The target was a bacterial DUF1937 domain-containing protein.

Target sequence: MEKGLYYLAMPYQGTEEEKKYRTELSLKAVTEFLRQGIHVFAPLNYVNKIAEELALPSLEKRRGIVLPYLLDFLRVSKGMVVISMDGWENSWGVQQELKFCHEMQIPIYNMKPEQIYDDLAKILSAPLDQKQLNELLE

Starting nanobody, numbered sequentially like the target: QVQLVESGGGLVQPGGSLRLSCAASRSLDDFFTAGWYRQAPGKERESVASHFIGGYINYADSVKGRFTISRDNAKNTVYLQMNSLKPEDTAVYYCTTQFLGSVKDSWGQGTQVTVSS

Co-folded model of the target and the binder:
């Protein structure tokens, strides 16, 4: 297994119930990656409280400060794992992360929520190919 | 609505240089990405250079070392400096941007670059 950091991407914005579910799912995923010896950075478990504390007046101002910080983590990551729950293709945040990875040639891996307890190293052996990426970014 | 207006295209000999400009109708302080694409006749549009928020830049392999993307936020303008031009660089060049509050890219109308003897 190659050593290094992965970036965990998933949709966040939604109802309060969806946000709670997604935050818990992200924590479970990070924990299981760690149990299997794989290191991931998960924005949902790191920056959400920081963003609330910043208390910025608009979504655009928050994105302007937080997104460069997240891209720094993503740029040093070996790859990005996206958890493809329903509606993930339309998440603004995930779409920007996909675009960045595509342009910067960072490998992208896809897994469904129910695969969190699978053999995660196997999931990380099969990055999305160029055709799949182009279709997602259309 | 954001309007992007490219300029600086033209006819140039192989080995020459051109500087493309892309004037945006709103502040680039709020951009997520700005970039240049090109399309030659009968070919698909391809990314040439991308400039992301945070200062990250990527170039297509075919232009690395010859082209430089930059921006001037005071003038709301994105630039593409094209040096050592080759006939295969002949294309219509499009400026594109995506802003932090937008789900879609904005595109300019394009400027023709022709590299010929």
């Amino acid at each position: 297994m190659e050593k290094g950091l992965y970036y965990l991407a998933m949709p966040y914005q939604g109802t309060e119930e969806e946000k709670k579910y997604r935050t818990e799912l992200s924590l479970k995923a990070v924990t299981e990656f760690l149990r299997q010896g794989i290191h991931v950075f998960a924005p949902l478990n790191y920056v959400n409280k920081i963003a609330e504390e910043l208390a910025l007046p608009s979504l655009e101002k928050r994105r302007g400060i937080v997104l460069p910080y997240l891209l720094d983590f993503l740029r040093v990551s070996k790859g990005m794992v996206v958890i493809s729950m329903d509606g993930w293709e339309n998440s603004w945040g995930v779409q920007q992360e996909l675009k960045f990875c595509h342009e910067m040639q960072i490998p992208i891996y896809n897994m469904k929520p129910e695969q969190i307890y699978d053999d995660l190293a196997k999931i990380l052996s099969a990055p999305l190919d160029q055709k799949q990426l182009n279709e997602l970014l259309e | 609505q954001v309007q992007l207006v490219e300029s600086g295209g033209g006819l140039v000999q192989p080995g020459g240089s051109l500087r493309l400009s892309c004037a945006a109708s709103r502040s680039l302080d709020d951009f997520f990405t700005a970039g240049w694409y090109r399309q030659a006749p009968g070919k698909e549009r391809e990314s040439v250079a991308s400039h992301f928020i945070g200062g990250y830049i990527n170039y297509a392999d075919s232009v690395k070392g010859r082209f430089t993307i930059s921006r001037d936020n005071a003038k709301n303008t994105v630039y593409l400096q094209m040096n050592s031009l080759k006939p295969e660089d002949t294309a219509v060049y499009y400026c594109t941007t995506q802003f932090l509050g937008s789900v879609k890219d904005s595109w300019g109308q394009g400027t023709q670059v022709t590299v010929s003897s």

Every structure and binding outcome described here was computed, not measured.

The first mutant carried R26→N, F32→N and F99→M. Relative to the starting design, the initial reference, it was predicted to associate far more weakly and had no reliable pose. In CDR1, F32 had rested against target L67 and Q96, whereas binder R26 and F99 only grazed the target. Losing that aromatic ring was a plausible cause, though untested alone.

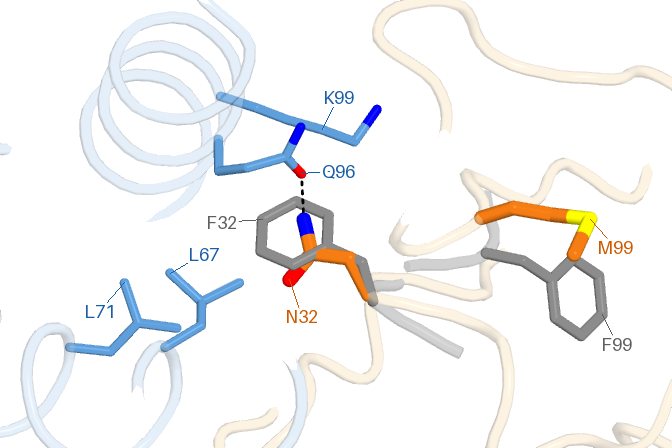
F32→N and F99→M with target L67, L71, Q96 and K99, showing old side chains in gray, new ones in orange and target residues in blue. Here and below, any dashes link polar atoms that lie close in one sampled model; the text goes by what most predictions agree on, which may be fewer bonds.

The mutant with F52→N and Q98→F lost much of its predicted affinity and could not be placed confidently. F52 in CDR2 had lain against target K99, F100 and E103, and Q98 in CDR3 had hydrogen-bonded to target K99. Asparagine offers little nonpolar surface and phenylalanine cannot replace that bond, so either could have hurt.

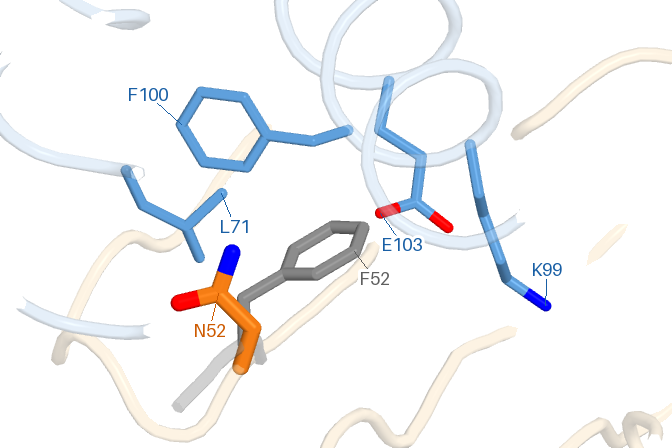
F52→N with target L71, K99, F100 and E103.

In the modelled complex, the mutant with Y56→N, Q98→T and L100→F bound far less favorably than the reference, with no dependable pose. Y56 in CDR2 had covered target L71, R75, F100 and M104 while hydrogen-bonding to D72, a combination probably beyond a small amide. Binder Q98's bond to target K99 and binder L100's contacts with target R63 were also at stake.

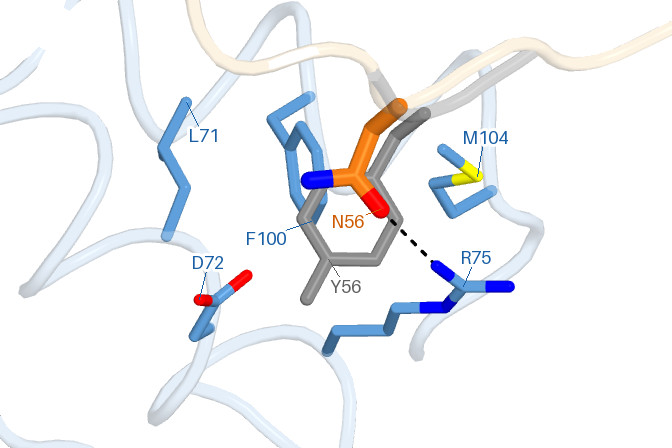
Y56→N with target L71, D72, R75, F100 and M104.

The pairing of T33→F and I53→N underperformed the reference in the predictions. In CDR1, F33 reached target K99 and E103, where threonine had only brushed K99. In CDR2, however, N53 gave up isoleucine's packing against target G64, L67 and P68, a nonpolar patch ill suited to an amide. Binder Y37 gained a hydrogen bond to target E103, but the bonds to target K99 and R63 from binder Q98 and L100 disappeared.

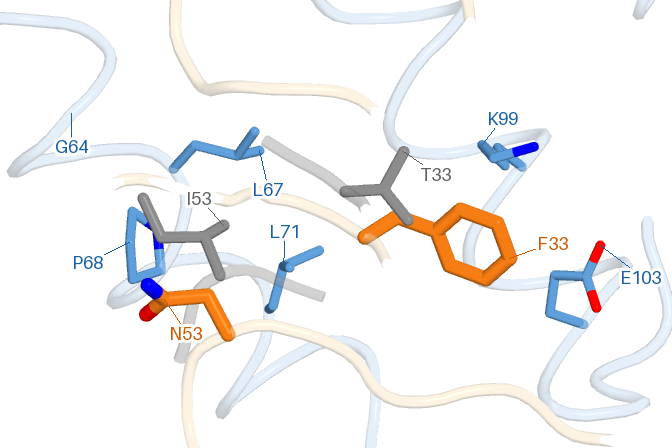
I53→N and T33→F with target G64, L67, P68, L71, K99 and E103.

With Y56→H and G101→D, computed affinity was higher, and this mutant became the reference. Histidine kept a ring against target L71, R75 and F100 and a hydrogen bond to D72, giving up only M104. In CDR3, D101 pressed against target E60, which glycine had scarcely reached. Since that brought like charges together, the contacts did not readily explain the gain.

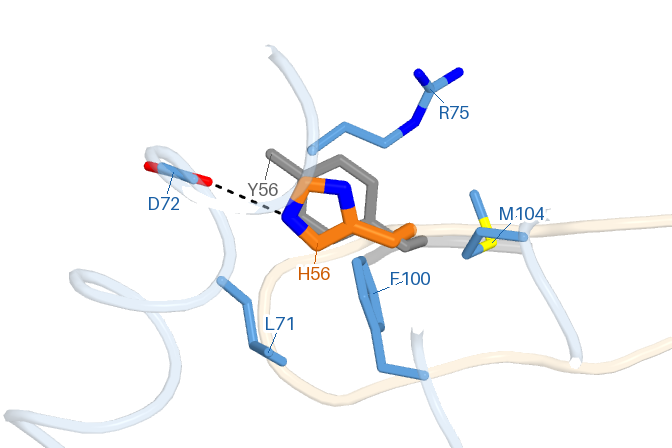
Y56→H with target L71, D72, R75, F100 and M104.

Introducing I53→Q and D105→Y greatly weakened the predicted association and left the pose uncertain. I53 had been packed against target G64 and P68, and D105 in CDR3 had formed a salt bridge with target K99. The mutant thus put a polar group at a nonpolar contact and removed a complementary charge, both plausible liabilities.

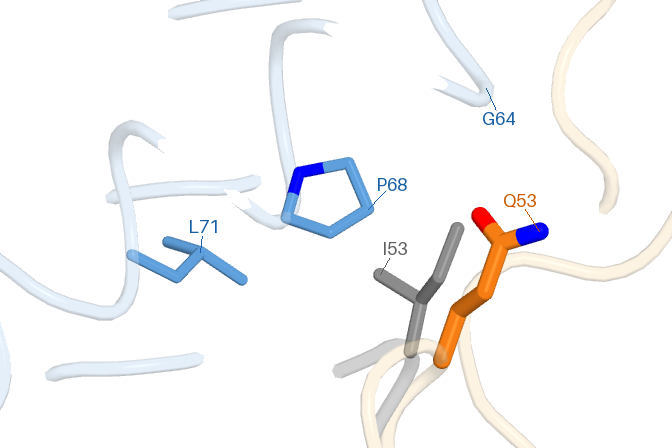
I53→Q with target G64, P68 and L71.

The D30→P and V103→L mutant was predicted to lose affinity. Proline in CDR1 stayed against target E60 without aspartate's like charge, and leucine in CDR3 packed against target W92, which valine had only skimmed. Binder L100 also reached W92, while binder N58 stopped packing against target E103. These mostly favorable-looking changes did not account for the decline.

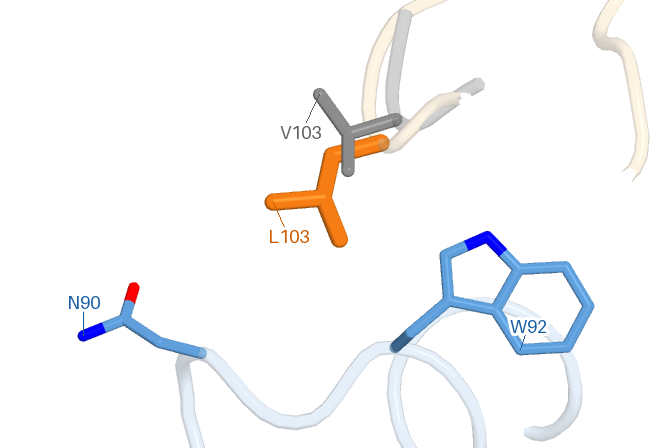
V103→L with target N90 and W92.

Modelled with G54→S and S102→R, the binder bound far less favorably and found no convincing pose. G54 in CDR2 had lain just within reach of target P68, and S102 in CDR3 had made a backbone hydrogen bond to target W92. Larger side chains may have crowded these sites, or the loop may have needed glycine's flexibility.

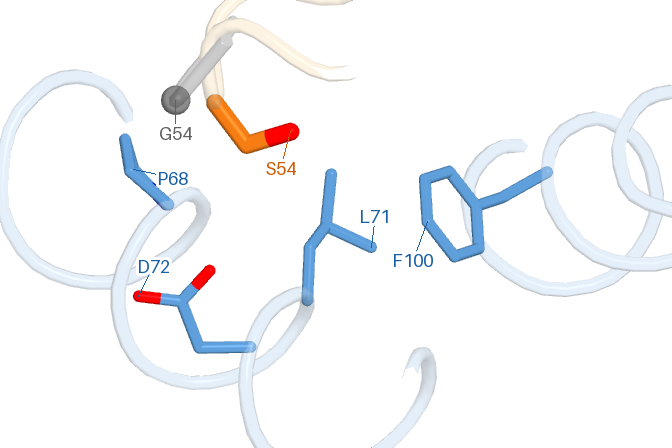
G54→S with target P68, L71, D72 and F100.

A mutant combining Q98→R, F99→D and V103→T, all in CDR3, outperformed the reference in the predictions and replaced it. R98 kept glutamine's hydrogen bond to target Q96, added one to the backbone of Q95, and lay along K99 despite their shared charge. Binder T103 settled against target W92 and Q95, while binder D99 only grazed Q96. The backbone of binder L100 switched from target R63 to W92 and Q96, and binder S102 lost its bond to W92. The loop seemed to have reseated itself, with no substitution clearly responsible.

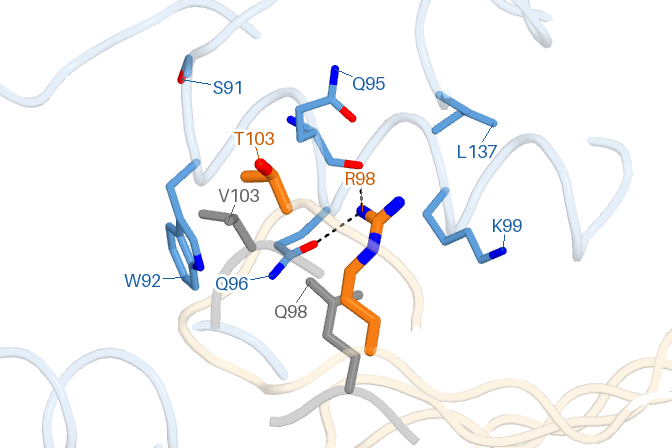
Q98→R and V103→T with target S91, W92, Q95, Q96, K99 and L137.

For F52→M with K104→R, computed affinity was similar, and the reference stayed. Methionine covered the same target residues as phenylalanine (K99, F100, E103 and M104), suggesting that nonpolar bulk mattered more there than aromaticity. Neither lysine nor arginine at binder position 104 made lasting contact.

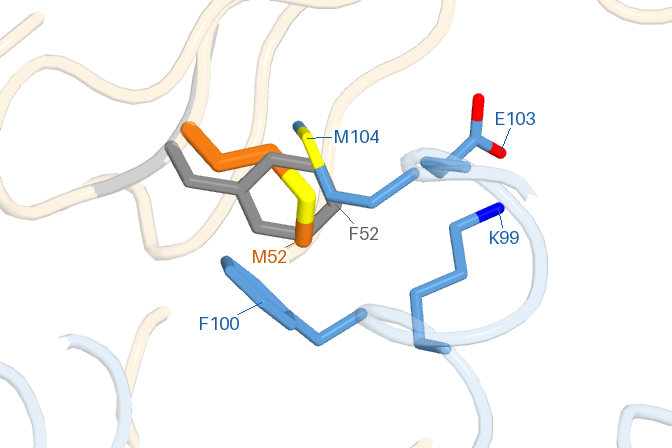
F52→M with target K99, F100, E103 and M104.

The substitutions D101→L and T103→W sharply weakened the predicted association, leaving no trustworthy pose. In the current reference, binder D101 formed a salt bridge with target R63, which leucine could not supply. Tryptophan may also have been too large for the spot threonine occupied against target W92 and Q95.

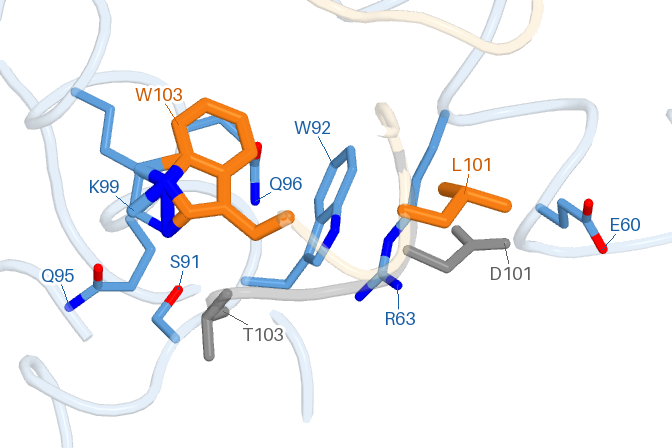
D101→L and T103→W with target E60, R63, S91, W92, Q95, Q96 and K99.

The T33→L and S50→N mutant gained predicted affinity and was carried forward as the reference. L33 packed against target K99, plausibly using the nonpolar stem of the lysine, which threonine had hardly reached. N50 in CDR2 preserved serine's hydrogen bond to target E103. The gain came even though binder F52 lost contact with target K99, H56 with target M104, and R98 with the target Q95 backbone.

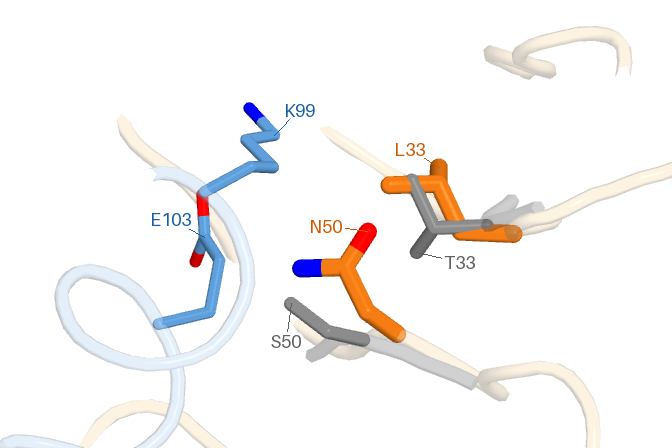
S50→N and T33→L with target K99 and E103.

With I57→V and D101→E, the modelled binder bound less favorably. Either side chain at binder position 57 only brushed target M104. The longer E101 lost the salt bridge to target R63 while remaining near the like-charged E60, suggesting that length mattered as well as charge. Binder R26 gained a salt bridge to target E60, but CDR3 also lost its backbone bonds to target Q96 and the bridge from D105 to target K99.

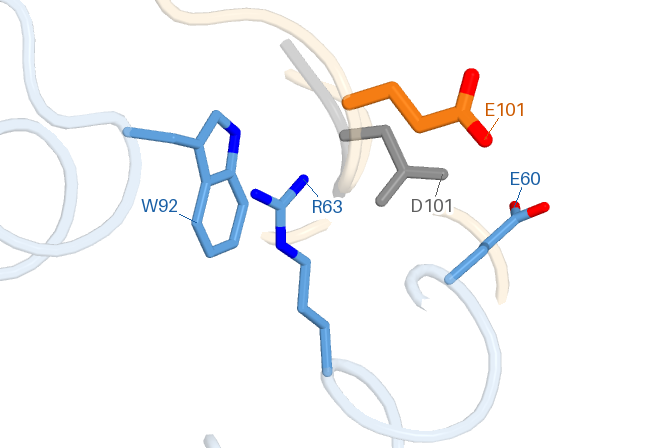
D101→E with target E60, R63 and W92.

Together, I53→E and G54→K fell far short of the reference in the predictions, with no credible pose. I53 had packed against target P68, and G54 had sat at the edge of that residue. Charged side chains probably suited this nonpolar surface poorly, in keeping with the earlier mutants that placed polar residues at either position.

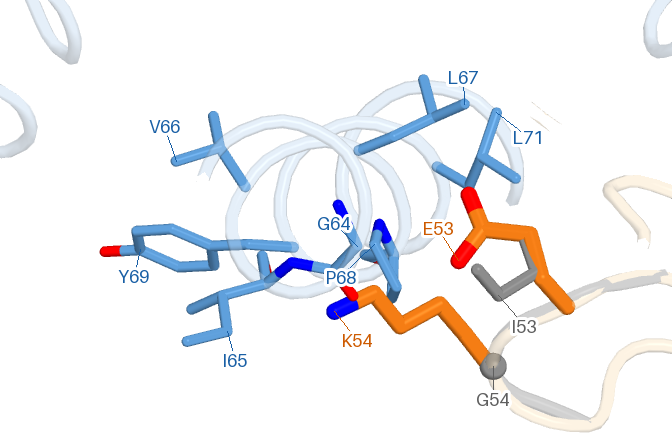
I53→E and G54→K, laid onto the reference pose, with target G64, I65, V66, L67, P68, Y69 and L71.

For R98→G with D99→F, computed affinity was lower. Glycine gave up arginine's hydrogen bond to target Q96 and its packing along K99, while the restored binder F99 merely skimmed target W92. Binder F32, L33 and Y37 also lost contacts with target K99, although F52 regained one. R98 may therefore have helped organize the residues around that lysine.

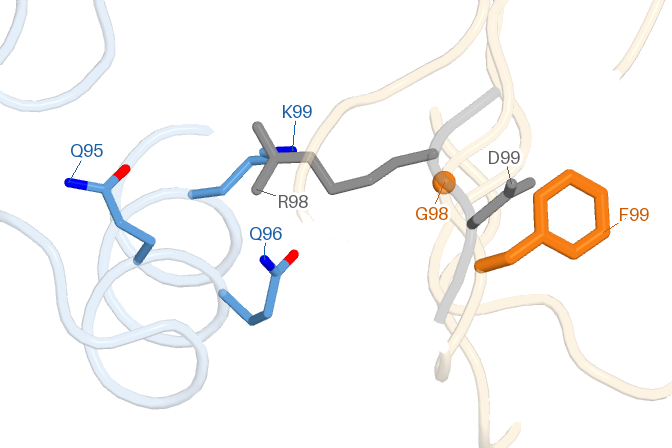
R98→G and D99→F with target Q95, Q96 and K99.

Making H56→Y and N58→R in CDR2 greatly weakened the predicted association. Tyrosine kept the hydrogen bond to target D72 and packed against L71, R75, F100 and M104. Arginine, like asparagine, bonded to the backbone of target E103 and lay against E103 and M104. Such similar contacts left the large drop unexplained.

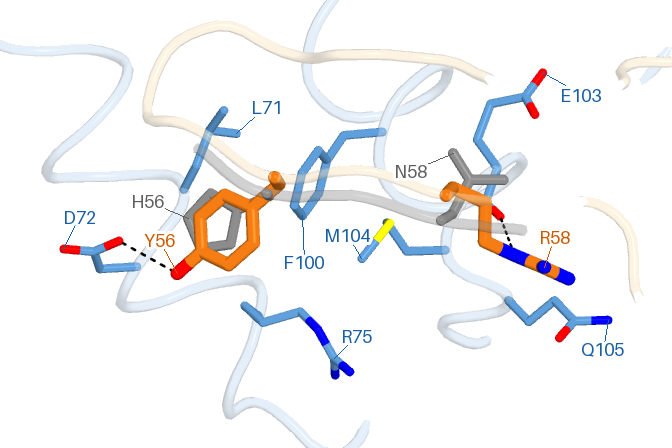
H56→Y and N58→R with target L71, D72, R75, F100, E103, M104 and Q105.

The F32→W and N50→Y mutant lost a great deal of predicted affinity. Tryptophan added target L71 and F100 to phenylalanine's contacts, and tyrosine packed against target K99 and E103, hydrogen-bonding to K99 instead of E103. Meanwhile, binder L100 lost its backbone bond to target Q96, and binder D101 its salt bridge to R63. The extra bulk may have displaced CDR3.

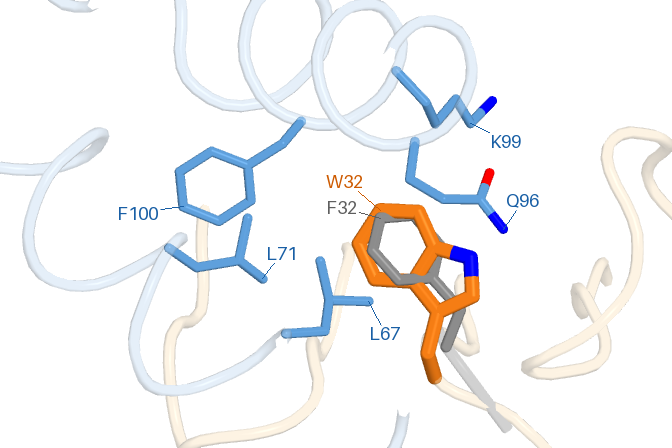
F32→W with target L67, L71, Q96, K99 and F100.

In the modelled complex, the N50→D and I57→V mutant bound far less favorably. Binder position 57 again only brushed target M104. Aspartate, although nearly the same shape as asparagine, replaced the hydrogen bond to target E103 with a meeting of negative charges, making repulsion the likelier cause.

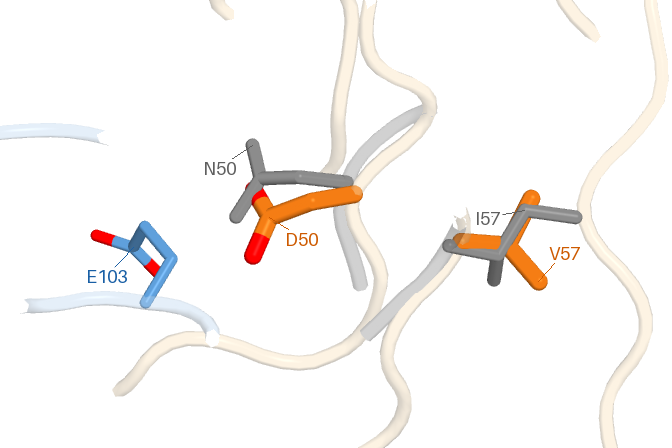
N50→D and I57→V with target E103.

The best design overall carried T33→L, S50→N, Y56→H, Q98→R, F99→D, G101→D and V103→T. It had a confidently modelled interface and was predicted to bind far better than the starting nanobody.

Final sequence: QVQLVESGGGLVQPGGSLRLSCAASRSLDDFFLAGWYRQAPGKERESVANHFIGGHINYADSVKGRFTISRDNAKNTVYLQMNSLKPEDTAVYYCTTRDLDSTKDSWGQGTQVTVSS

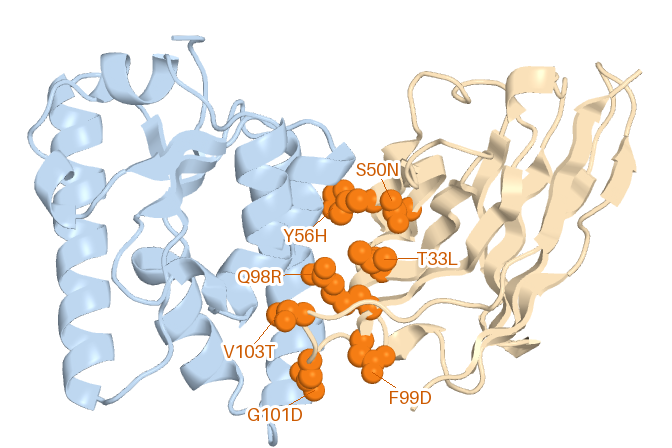
The final complex, with the target in pale blue, the binder in pale orange and side chains that differ from the start as orange spheres.

The predictions favored a binder that surrounds K99 and E103 on this mostly helical target surface. Target K99 was met by packing from binder F32, L33 and R98, a hydrogen bond from framework Y37, and a salt bridge from D105. Target E103 was best served by neutral hydrogen-bonding side chains: binder Y37, S47 and N50, with N58 reaching its backbone.

Along target L67, P68, L71 and F100, the models favored nonpolar side chains at binder positions 32, 52 and 53, glycine at 54, and a ring at 56 able to bond to target D72. In CDR3, they favored arginine at 98 toward target Q96, a short acid at 101 toward target R63, and threonine at 103 against target W92 and Q95, with the loop's backbone bonded to W92 and Q96.

Because substitutions were always tested in groups, these preferences remain inferences. The predictions argued against polar or charged residues at binder positions 53 and 54, an acid at 50, small polar replacements for the rings at 32, 52 and 56, and large additions at 32, 50, 102 and 103, even where bulk created new contacts.